# An antibody interface with a Vibrio LprI-like protein

A lone glutamate stood out in this binding site, an acidic side chain among tyrosines, aliphatic groups and small polar residues. It belonged to the target, a lysozyme inhibitor LprI-like N-terminal domain-containing protein from Vibrio, and it formed a salt bridge with the starting antibody Fv. All structures and binding changes described here were computational predictions, and none was observed in an experiment.

Target sequence: MRRLSVLGLVLTIACPGSLWAKSEFDVMYDACINESGPINNSVVYMCSERASQQAKDEINRRYVSVYAKLKKQGKEEADKLENAQKGWLKYRNNYCELKGLYVGSPMYAYCPMRMNISRALELRTLDENIQ

Starting design: VH: QVQLVESGGGVVQPGRSLRLSCAASGFTFRKYDMHWVRQAPGKGLEWVALIIPLSNKKYYSDSVKGRFTISRDNSKNTLYLQLKSLRPDDTAVYYCVGFHLPSPPPDKYHWGQGTLVTVSS VL: DIQMTQSPSSLSASIGDRVTITCRASRHINIFLNWYQHKPGRAPKLLIYEASKLQAGVPSRFSGSGSGTDFTFTISSLQPEDFATYYCQQDDFNYLAFGGGTKVDIK

Computed backbone of the complex, before any changes:
Amino acid sequence: MRRLSVLGLVLTIACPGSLWAKSEFDVMYDACINESGPINNSVVYMCSERASQQAKDEINRRYVSVYAKLKKQGKEEADKLENAQKGWLKYRNNYCELKGLYVGSPMYAYCPMRMNISRALELRTLDENIQ
Amino acid sequence: QVQLVESGGGVVQPGRSLRLSCAASGFTFRKYDMHWVRQAPGKGLEWVALIIPLSNKKYYSDSVKGRFTISRDNSKNTLYLQLKSLRPDDTAVYYCVGFHLPSPPPDKYHWGQGTLVTVSS
Amino acid sequence: DIQMTQSPSSLSASIGDRVTITCRASRHINIFLNWYQHKPGRAPKLLIYEASKLQAGVPSRFSGSGSGTDFTFTISSLQPEDFATYYCQQDDFNYLAFGGGTKVDIK
């Protein structure tokens, strides 16, 4: 049994956004860390709050936009988004409180920042795919 | 009414041991980071130790590491400091301090009134 | 570890005077500096947090400024109840670093 020769040209094109991309929120966090001198817990806390606020602003904007688009399709789909958002807020708040109590106080800012960034990007994708 | 009341201070000889207690009331003690801070006569405030609310994570200043042990009993709303191998330069007023980062500024920090430890021959 | 150098160690002032106290950190600490008032036999009282933010219930004659390594605390018009020792304190959550204190005495 002989294998067919494959054409030897391999393109070295990296997948967009999967290997090298950071969100602008991650870039903002990293820039804040780099500007603040030697890293410590207070710097982590401050930089987490700054990036988190930007992500929360997008969460709110994207939620309103997605909700309005879904409501055009029907009340049931809009209700699913609302219920999902309420459940996510409860999850974030409870889980990050546990992180603060068991891991340490910088987690009261860092943990919500990570979750807010992830949620902002989820809602961005949803908003961009709905008419 | 928020209160932190330290006790267990006294006069002891060098090399001896002492156990300080801090009784908490009027707030949710089990959610607070708890510190010990001391002030030697004629000196400033010096941080001593930290225990976080719900784990065994503990942190010490270099001046007391290996000699002092911080602990807490959340069921009794009480913070402890075990002082071993005491030296004259451990003479100070010892304060317990509570910190809860999510609390608004009036409730973010709570301080006790202090208990005096004197280490002398 | 971060060292906090506070100056002066003591000062004498009259009621109505403007009092200025400085604090220098051995490393960059951004804005994470607190100011406390301490009177003998009492617990230290937080006055200023995050370098410049006034604690609730603290009179507006108290103020703070600075970032990085150099910080300033000011009493704009000294009152009889302001005679005390003042401390700067770096807050890094896992440990606290205090300045040496400034005793403010009546002239």

Antibody residues carry H: for the heavy chain or L: for the light chain, and target residues have no prefix. Numbering runs sequentially along each chain. Every candidate was built from the best design so far and compared with it.

## The CDR-H2 and CDR-L3 contacts

The first candidate combined H:serine 55 to leucine with L:aspartate 92 to glutamate. H:Ser55 had rested against Tyr102 and hydrogen-bonded to its backbone, while L:Asp92 had touched Asn40 and bonded to the backbone of Asn41 and Ser42. Predicted affinity fell sharply, and the antibody could not be placed reliably. Both short polar side chains may have suited close approaches to the target backbone, but the effects of the mutations could not be separated.

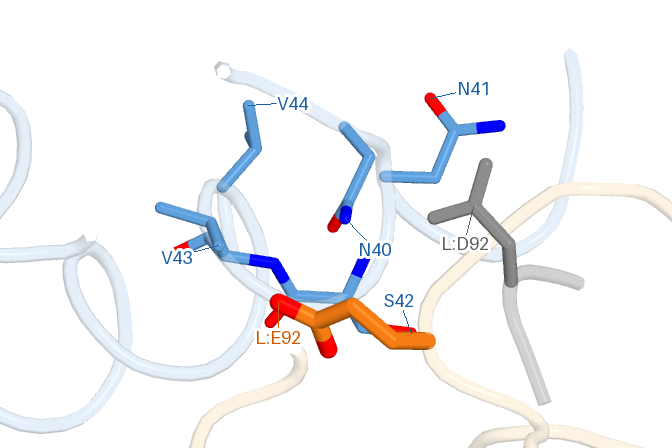
L:aspartate 92 to glutamate near Asn40, Asn41 and Ser42, overlaid on the earlier pose, with the old side chain gray, the new one orange and target residues blue. Dashes in these pictures mark polar contacts in a single prediction; the text counts only contacts that most of the models share.

Next came H:leucine 54 to threonine and L:phenylalanine 93 to glutamine. H:Leu54 had lain against Leu101 and Tyr102, sharing a backbone hydrogen bond with Leu101, and L:Phe93 had covered Asn41, Tyr45 and Pro106. This candidate scored far below the starting design. No dependable binding geometry emerged, perhaps because both chains had given up hydrophobic surface.

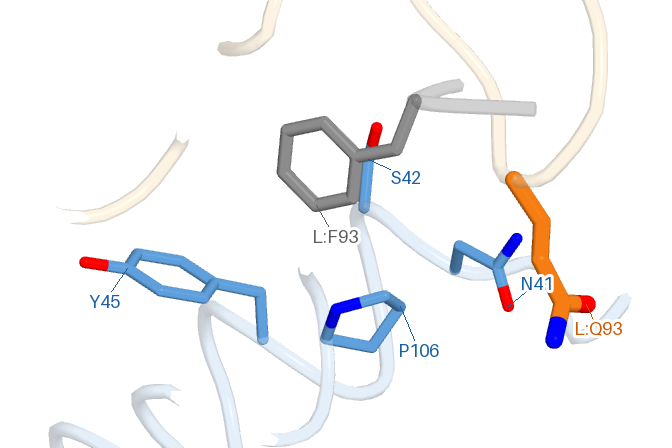
L:phenylalanine 93 to glutamine, overlaid on the earlier pose beside Asn41, Tyr45 and Pro106.

A single mutation, L:phenylalanine 93 to asparagine, removed the same ring from Asn41, Tyr45 and Pro106. The candidate was predicted to bind more weakly. L:Asn93 only grazed Asn40 and Asn41. Elsewhere, H:Leu101 left Tyr108, L:Asn30 left Met46, and the backbone of L:Asp91 lost its hydrogen bond to Ser42. A small amide probably could not replace a broad ring against tyrosine and proline.

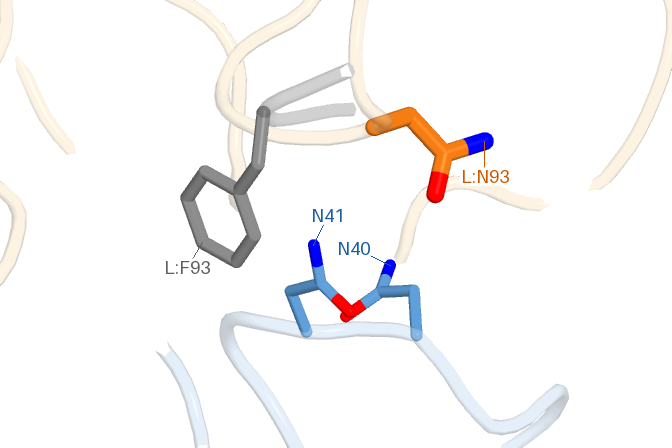
L:phenylalanine 93 to asparagine near Asn40 and Asn41, with the earlier antibody overlaid on the new pose.

## Around Met46 and Tyr102

H:leucine 54 to arginine was paired with L:phenylalanine 32 to isoleucine. The leucine had contacted Leu101 and Tyr102, and the phenylalanine Ser42 and Met46. Predicted affinity rose, and both mutations were carried forward in the best design so far.

H:Arg54 preserved the leucine's packing and backbone hydrogen bond, plausibly helped by the hydrocarbon stretch of its side chain. L:Ile32 kept Ser42 and Met46 and also reached Tyr45. Nearby, L:Ile31 met Met46 and L:His28 gained a hydrogen bond to Ser36, although H:Ser55 loosened from Tyr102 and L:Asp92 from Asn40. A closer fit of CDR-L1 against the helix may have helped, but neither mutation was tested alone.

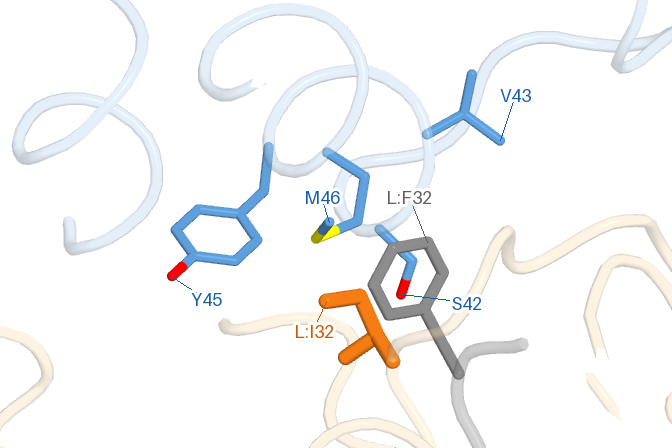
L:phenylalanine 32 to isoleucine beside Ser42, Tyr45 and Met46.

The following candidate carried H:serine 55 to glycine and L:asparagine 94 to aspartate. By now the serine only brushed Leu101 and Tyr102, as the asparagine did Asn41. The pair proved inferior by the score. The antibody shifted, leaving H:Gly55 without a steady partner and L:Asp94 faintly touching Arg2, Arg3 and Leu4, outside the original site. H:Asn56 bonded to the Tyr102 backbone, but heavy-chain contacts with Leu101 and Tyr108 were lost. The new contacts apparently did not repay those losses.

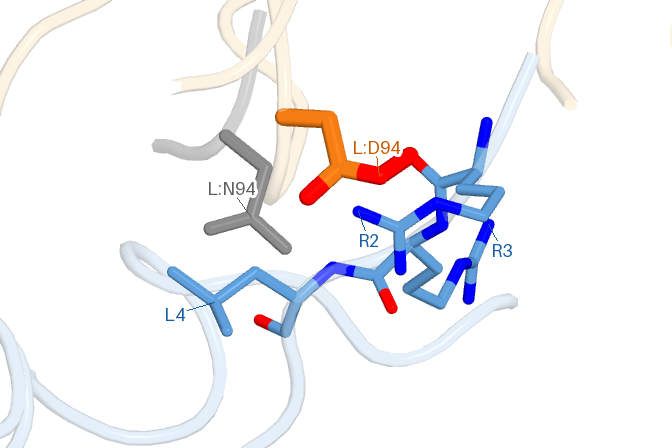
L:asparagine 94 to aspartate near Arg2, Arg3 and Leu4, with the earlier antibody overlaid on the new pose.

Within CDR-L1, L:asparagine 30 to threonine accompanied L:isoleucine 32 to valine. Both old residues had touched Met46, and the isoleucine also Ser42 and Tyr45. Binding was predicted to be much weaker. In a shifted pose, L:Thr30 lay against Ser36, L:Val32 had no persistent contact, and H:Leu101 traded Tyr108 for Asn41 and Pro106. Valine, one carbon smaller, may have been too short to reach the helix, though the threonine could also have been responsible.

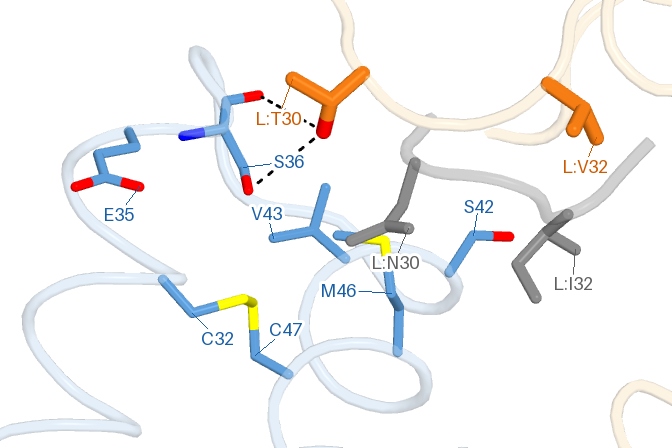
L:asparagine 30 to threonine and L:isoleucine 32 to valine, with Ser36, Ser42 and Met46.

## The surface from Glu97 to Tyr108

H:proline 53 to methionine and H:proline 102 to alanine replaced rings that had rested on Leu101 and Tyr108, respectively. The candidate scored far below the best design so far, and its placement was uncertain. Because proline restricts the backbone as well as offering a nonpolar face, either mutation could have disturbed loop shape along with packing.

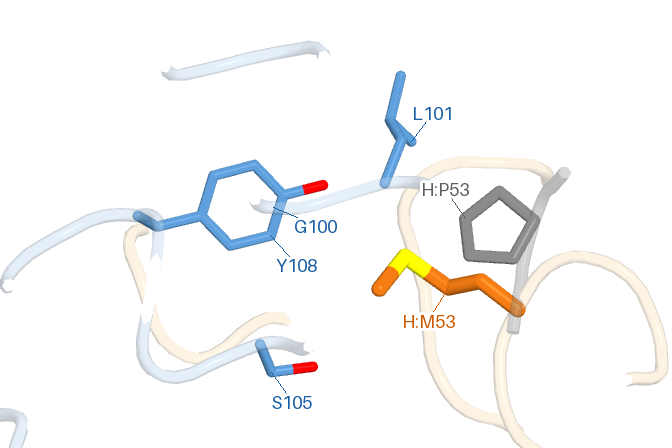
H:proline 53 to methionine, shown with Leu101, Ser105 and Tyr108.

Another candidate joined H:leucine 101 to lysine with L:isoleucine 32 to glutamine. H:Leu101 had spanned Tyr45 and Tyr108, while L:Ile32 had met Ser42, Tyr45 and Met46. There was a large fall in predicted affinity. H:Lys101 retained only Tyr45, and L:Gln32 only Ser42. Charged or polar ends were probably poor partners for this aromatic and methionine surface, where burial would cost them their contact with water.

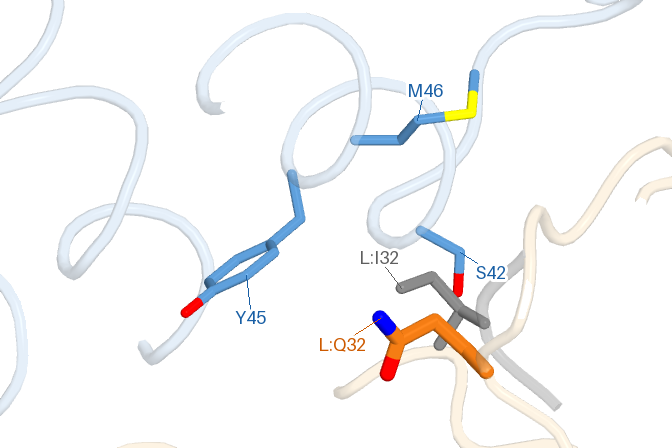
L:isoleucine 32 to glutamine beside Ser42, Tyr45 and Met46.

H:serine 55 to glycine was then tried alone, removing a side chain that skimmed Leu101 and Tyr102. By the score, it was far inferior. The glycine made no lasting contact, and although new hydrogen bonds formed elsewhere, H:Leu101 lost Tyr108, L:Ile2 lost Asn40 and H:Arg54 lost its backbone bond to Leu101. The serine's own faint contacts did not explain so large an effect; glycine may have made CDR-H2 too flexible.

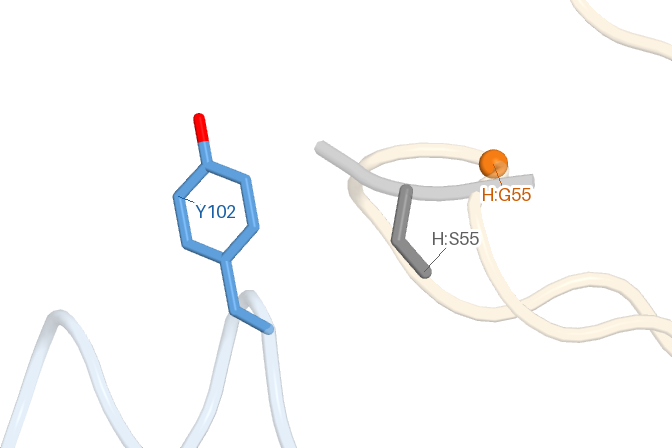
H:serine 55 to glycine near Tyr102.

H:lysine 31 to arginine changed the residue that formed the salt bridge with Glu97 and leaned on Leu101. Predicted affinity was essentially unchanged, and the lysine was kept. H:Arg31 made the same contacts, suggesting that either long, positive side chain could serve. The hydrogen bond from L:His28 to Ser36 disappeared without evident cost.

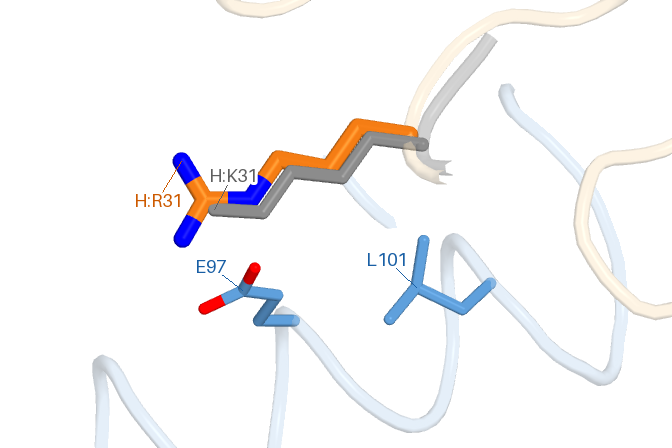
H:lysine 31 to arginine beside Glu97 and Leu101.

In CDR-H3, H:proline 102 to leucine replaced the ring lying against Tyr108. This candidate was predicted to bind far more weakly, and no trustworthy pose was found. Since leucine is also nonpolar, the position seemed to need proline's compact shape or its constraint on the backbone.

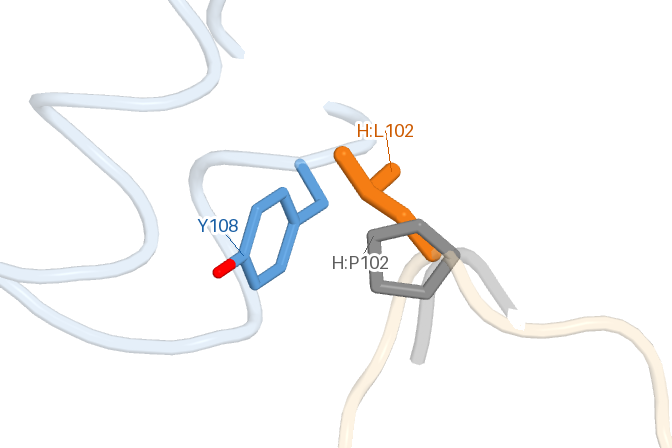
H:proline 102 to leucine near Tyr108, overlaid on the earlier pose.

## Polar contacts around Asn40 and Ser105

L:histidine 28 to phenylalanine came with L:asparagine 30 to threonine. The histidine had touched and hydrogen-bonded to Ser36 while its backbone bonded to Asn40, and the asparagine had contacted Met46. Predicted affinity fell steeply. L:Phe28 scarcely reached Gly37 and Pro38, L:Thr30 sat against Ser36, and L:Ile31 lost Met46. Both candidates with L:Thr30 thus exchanged Met46 for Ser36 at that position, suggesting a displaced loop, although each also carried another mutation.

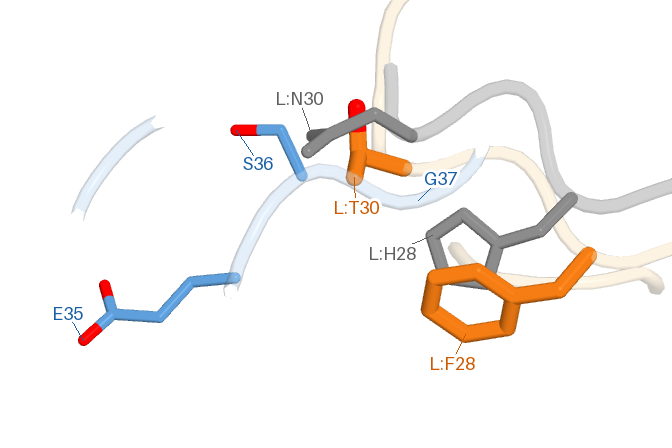
L:histidine 28 to phenylalanine and L:asparagine 30 to threonine near Glu35, Ser36 and Gly37, with the earlier antibody overlaid on the new pose.

H:lysine 31 to arginine returned alongside H:lysine 57 to arginine. H:Lys31 had engaged Glu97 and Leu101, and H:Lys57 had hydrogen-bonded to the backbone of Val103. The pair scored far below the best design so far and gave no reliable complex. As H:Arg31 alone had been neutral, the likely cause was H:Arg57 or the combination. Arginine's broad tip may have fitted poorly where lysine's amine had reached the backbone.

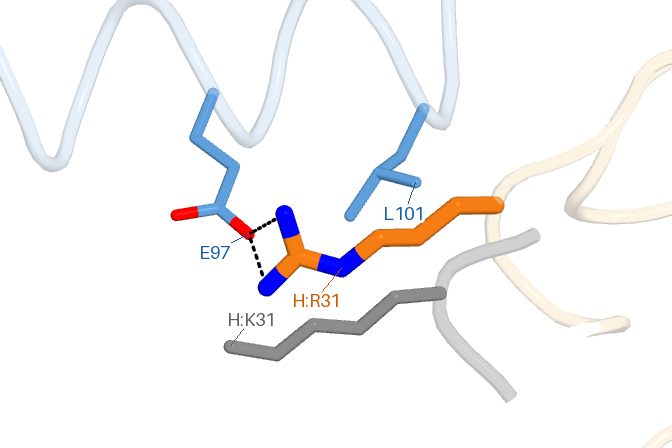
H:lysine 31 to arginine, shown with Glu97 and Leu101.

L:arginine 27 to glutamate reversed the charge of a residue in glancing contact with Pro38 and Asn40. The candidate was predicted to bind more tightly and became the best design so far. L:Glu27 formed a hydrogen bond with Asn40, whose amide can donate to a carboxylate, and this better-defined contact probably contributed to the gain. Across the interface, H:Asn56 bonded to the Tyr102 backbone while H:Arg54 gave up its backbone bond to Leu101, which was evidently dispensable here.

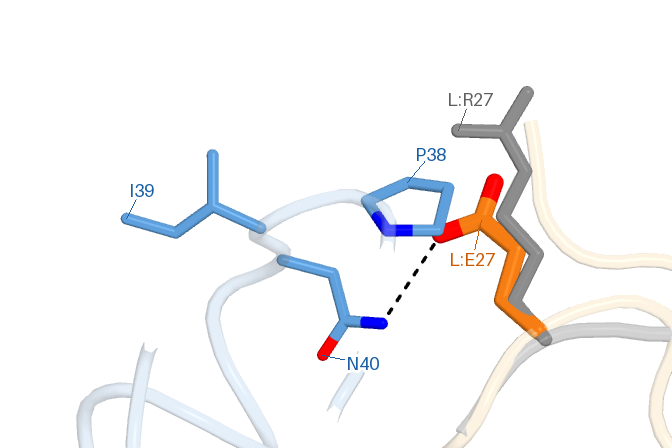
L:arginine 27 to glutamate beside Pro38, Ile39 and Asn40.

H:aspartate 33 to glutamate lengthened a side chain that had hydrogen-bonded to Ser105. The result was greatly inferior by the score. H:Glu33 still bonded to Ser105, and the only loss was the packing of L:Ile29 against Ser42, so the contacts offered little explanation. The extra methylene may have strained a closely spaced interaction.

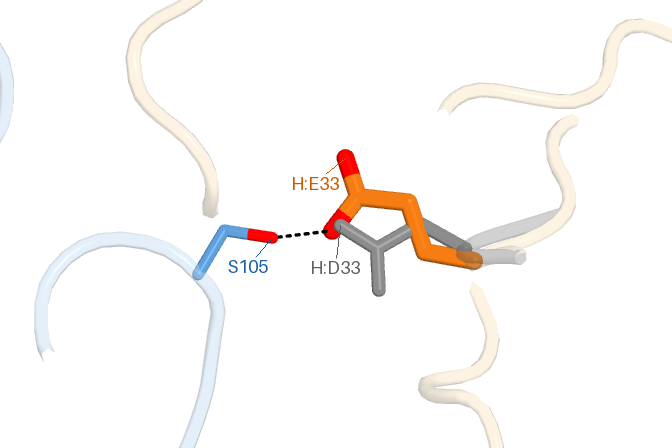
H:aspartate 33 to glutamate beside Ser105.

## The whole interface

The best design overall carried H:leucine 54 to arginine, L:phenylalanine 32 to isoleucine and L:arginine 27 to glutamate. It scored far above the starting design, and its interface was predicted with confidence.

Final design: VH: QVQLVESGGGVVQPGRSLRLSCAASGFTFRKYDMHWVRQAPGKGLEWVALIIPRSNKKYYSDSVKGRFTISRDNSKNTLYLQLKSLRPDDTAVYYCVGFHLPSPPPDKYHWGQGTLVTVSS VL: DIQMTQSPSSLSASIGDRVTITCRASEHINIILNWYQHKPGRAPKLLIYEASKLQAGVPSRFSGSGSGTDFTFTISSLQPEDFATYYCQQDDFNYLAFGGGTKVDIK

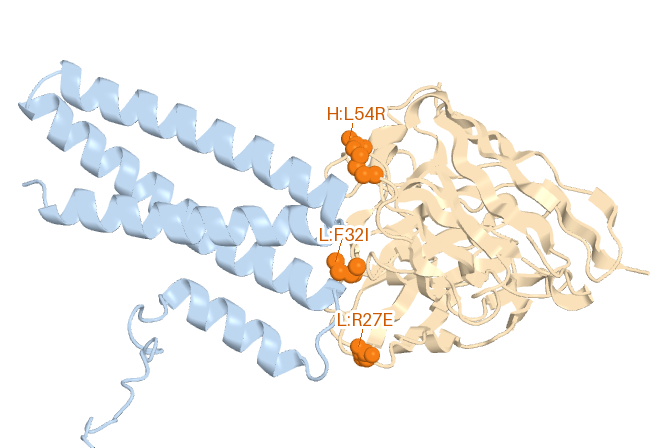
The final complex, with the target pale blue, the antibody pale orange and the mutated side chains as orange spheres.

The predictions favored nonpolar cover over Tyr45, Met46, Pro106 and Tyr108: an aromatic ring at L:93, branched aliphatic side chains at L:32 and H:101, and proline at H:102. Against Leu101 and Tyr102, H:54 accommodated leucine or arginine, next to a retained proline at H:53.

Around that surface, they favored polar groups of the proper reach. These were lysine or arginine at H:31 for Glu97, aspartate at H:33 for Ser105, and glutamate at L:27 for Asn40. Paired mutations gave less direct support for keeping L:Asp92 at Asn41 and Ser42, H:Lys57 at Val103, L:His28 at Ser36 and L:Asn30 at Met46.

The predictions disfavored small or polar replacements on the tyrosine and methionine surface, glycine at H:55, and removal of H:Pro102. They also argued against assuming that equal charge made a mutation safe, since lengthening H:Asp33 was costly even though its hydrogen bond survived.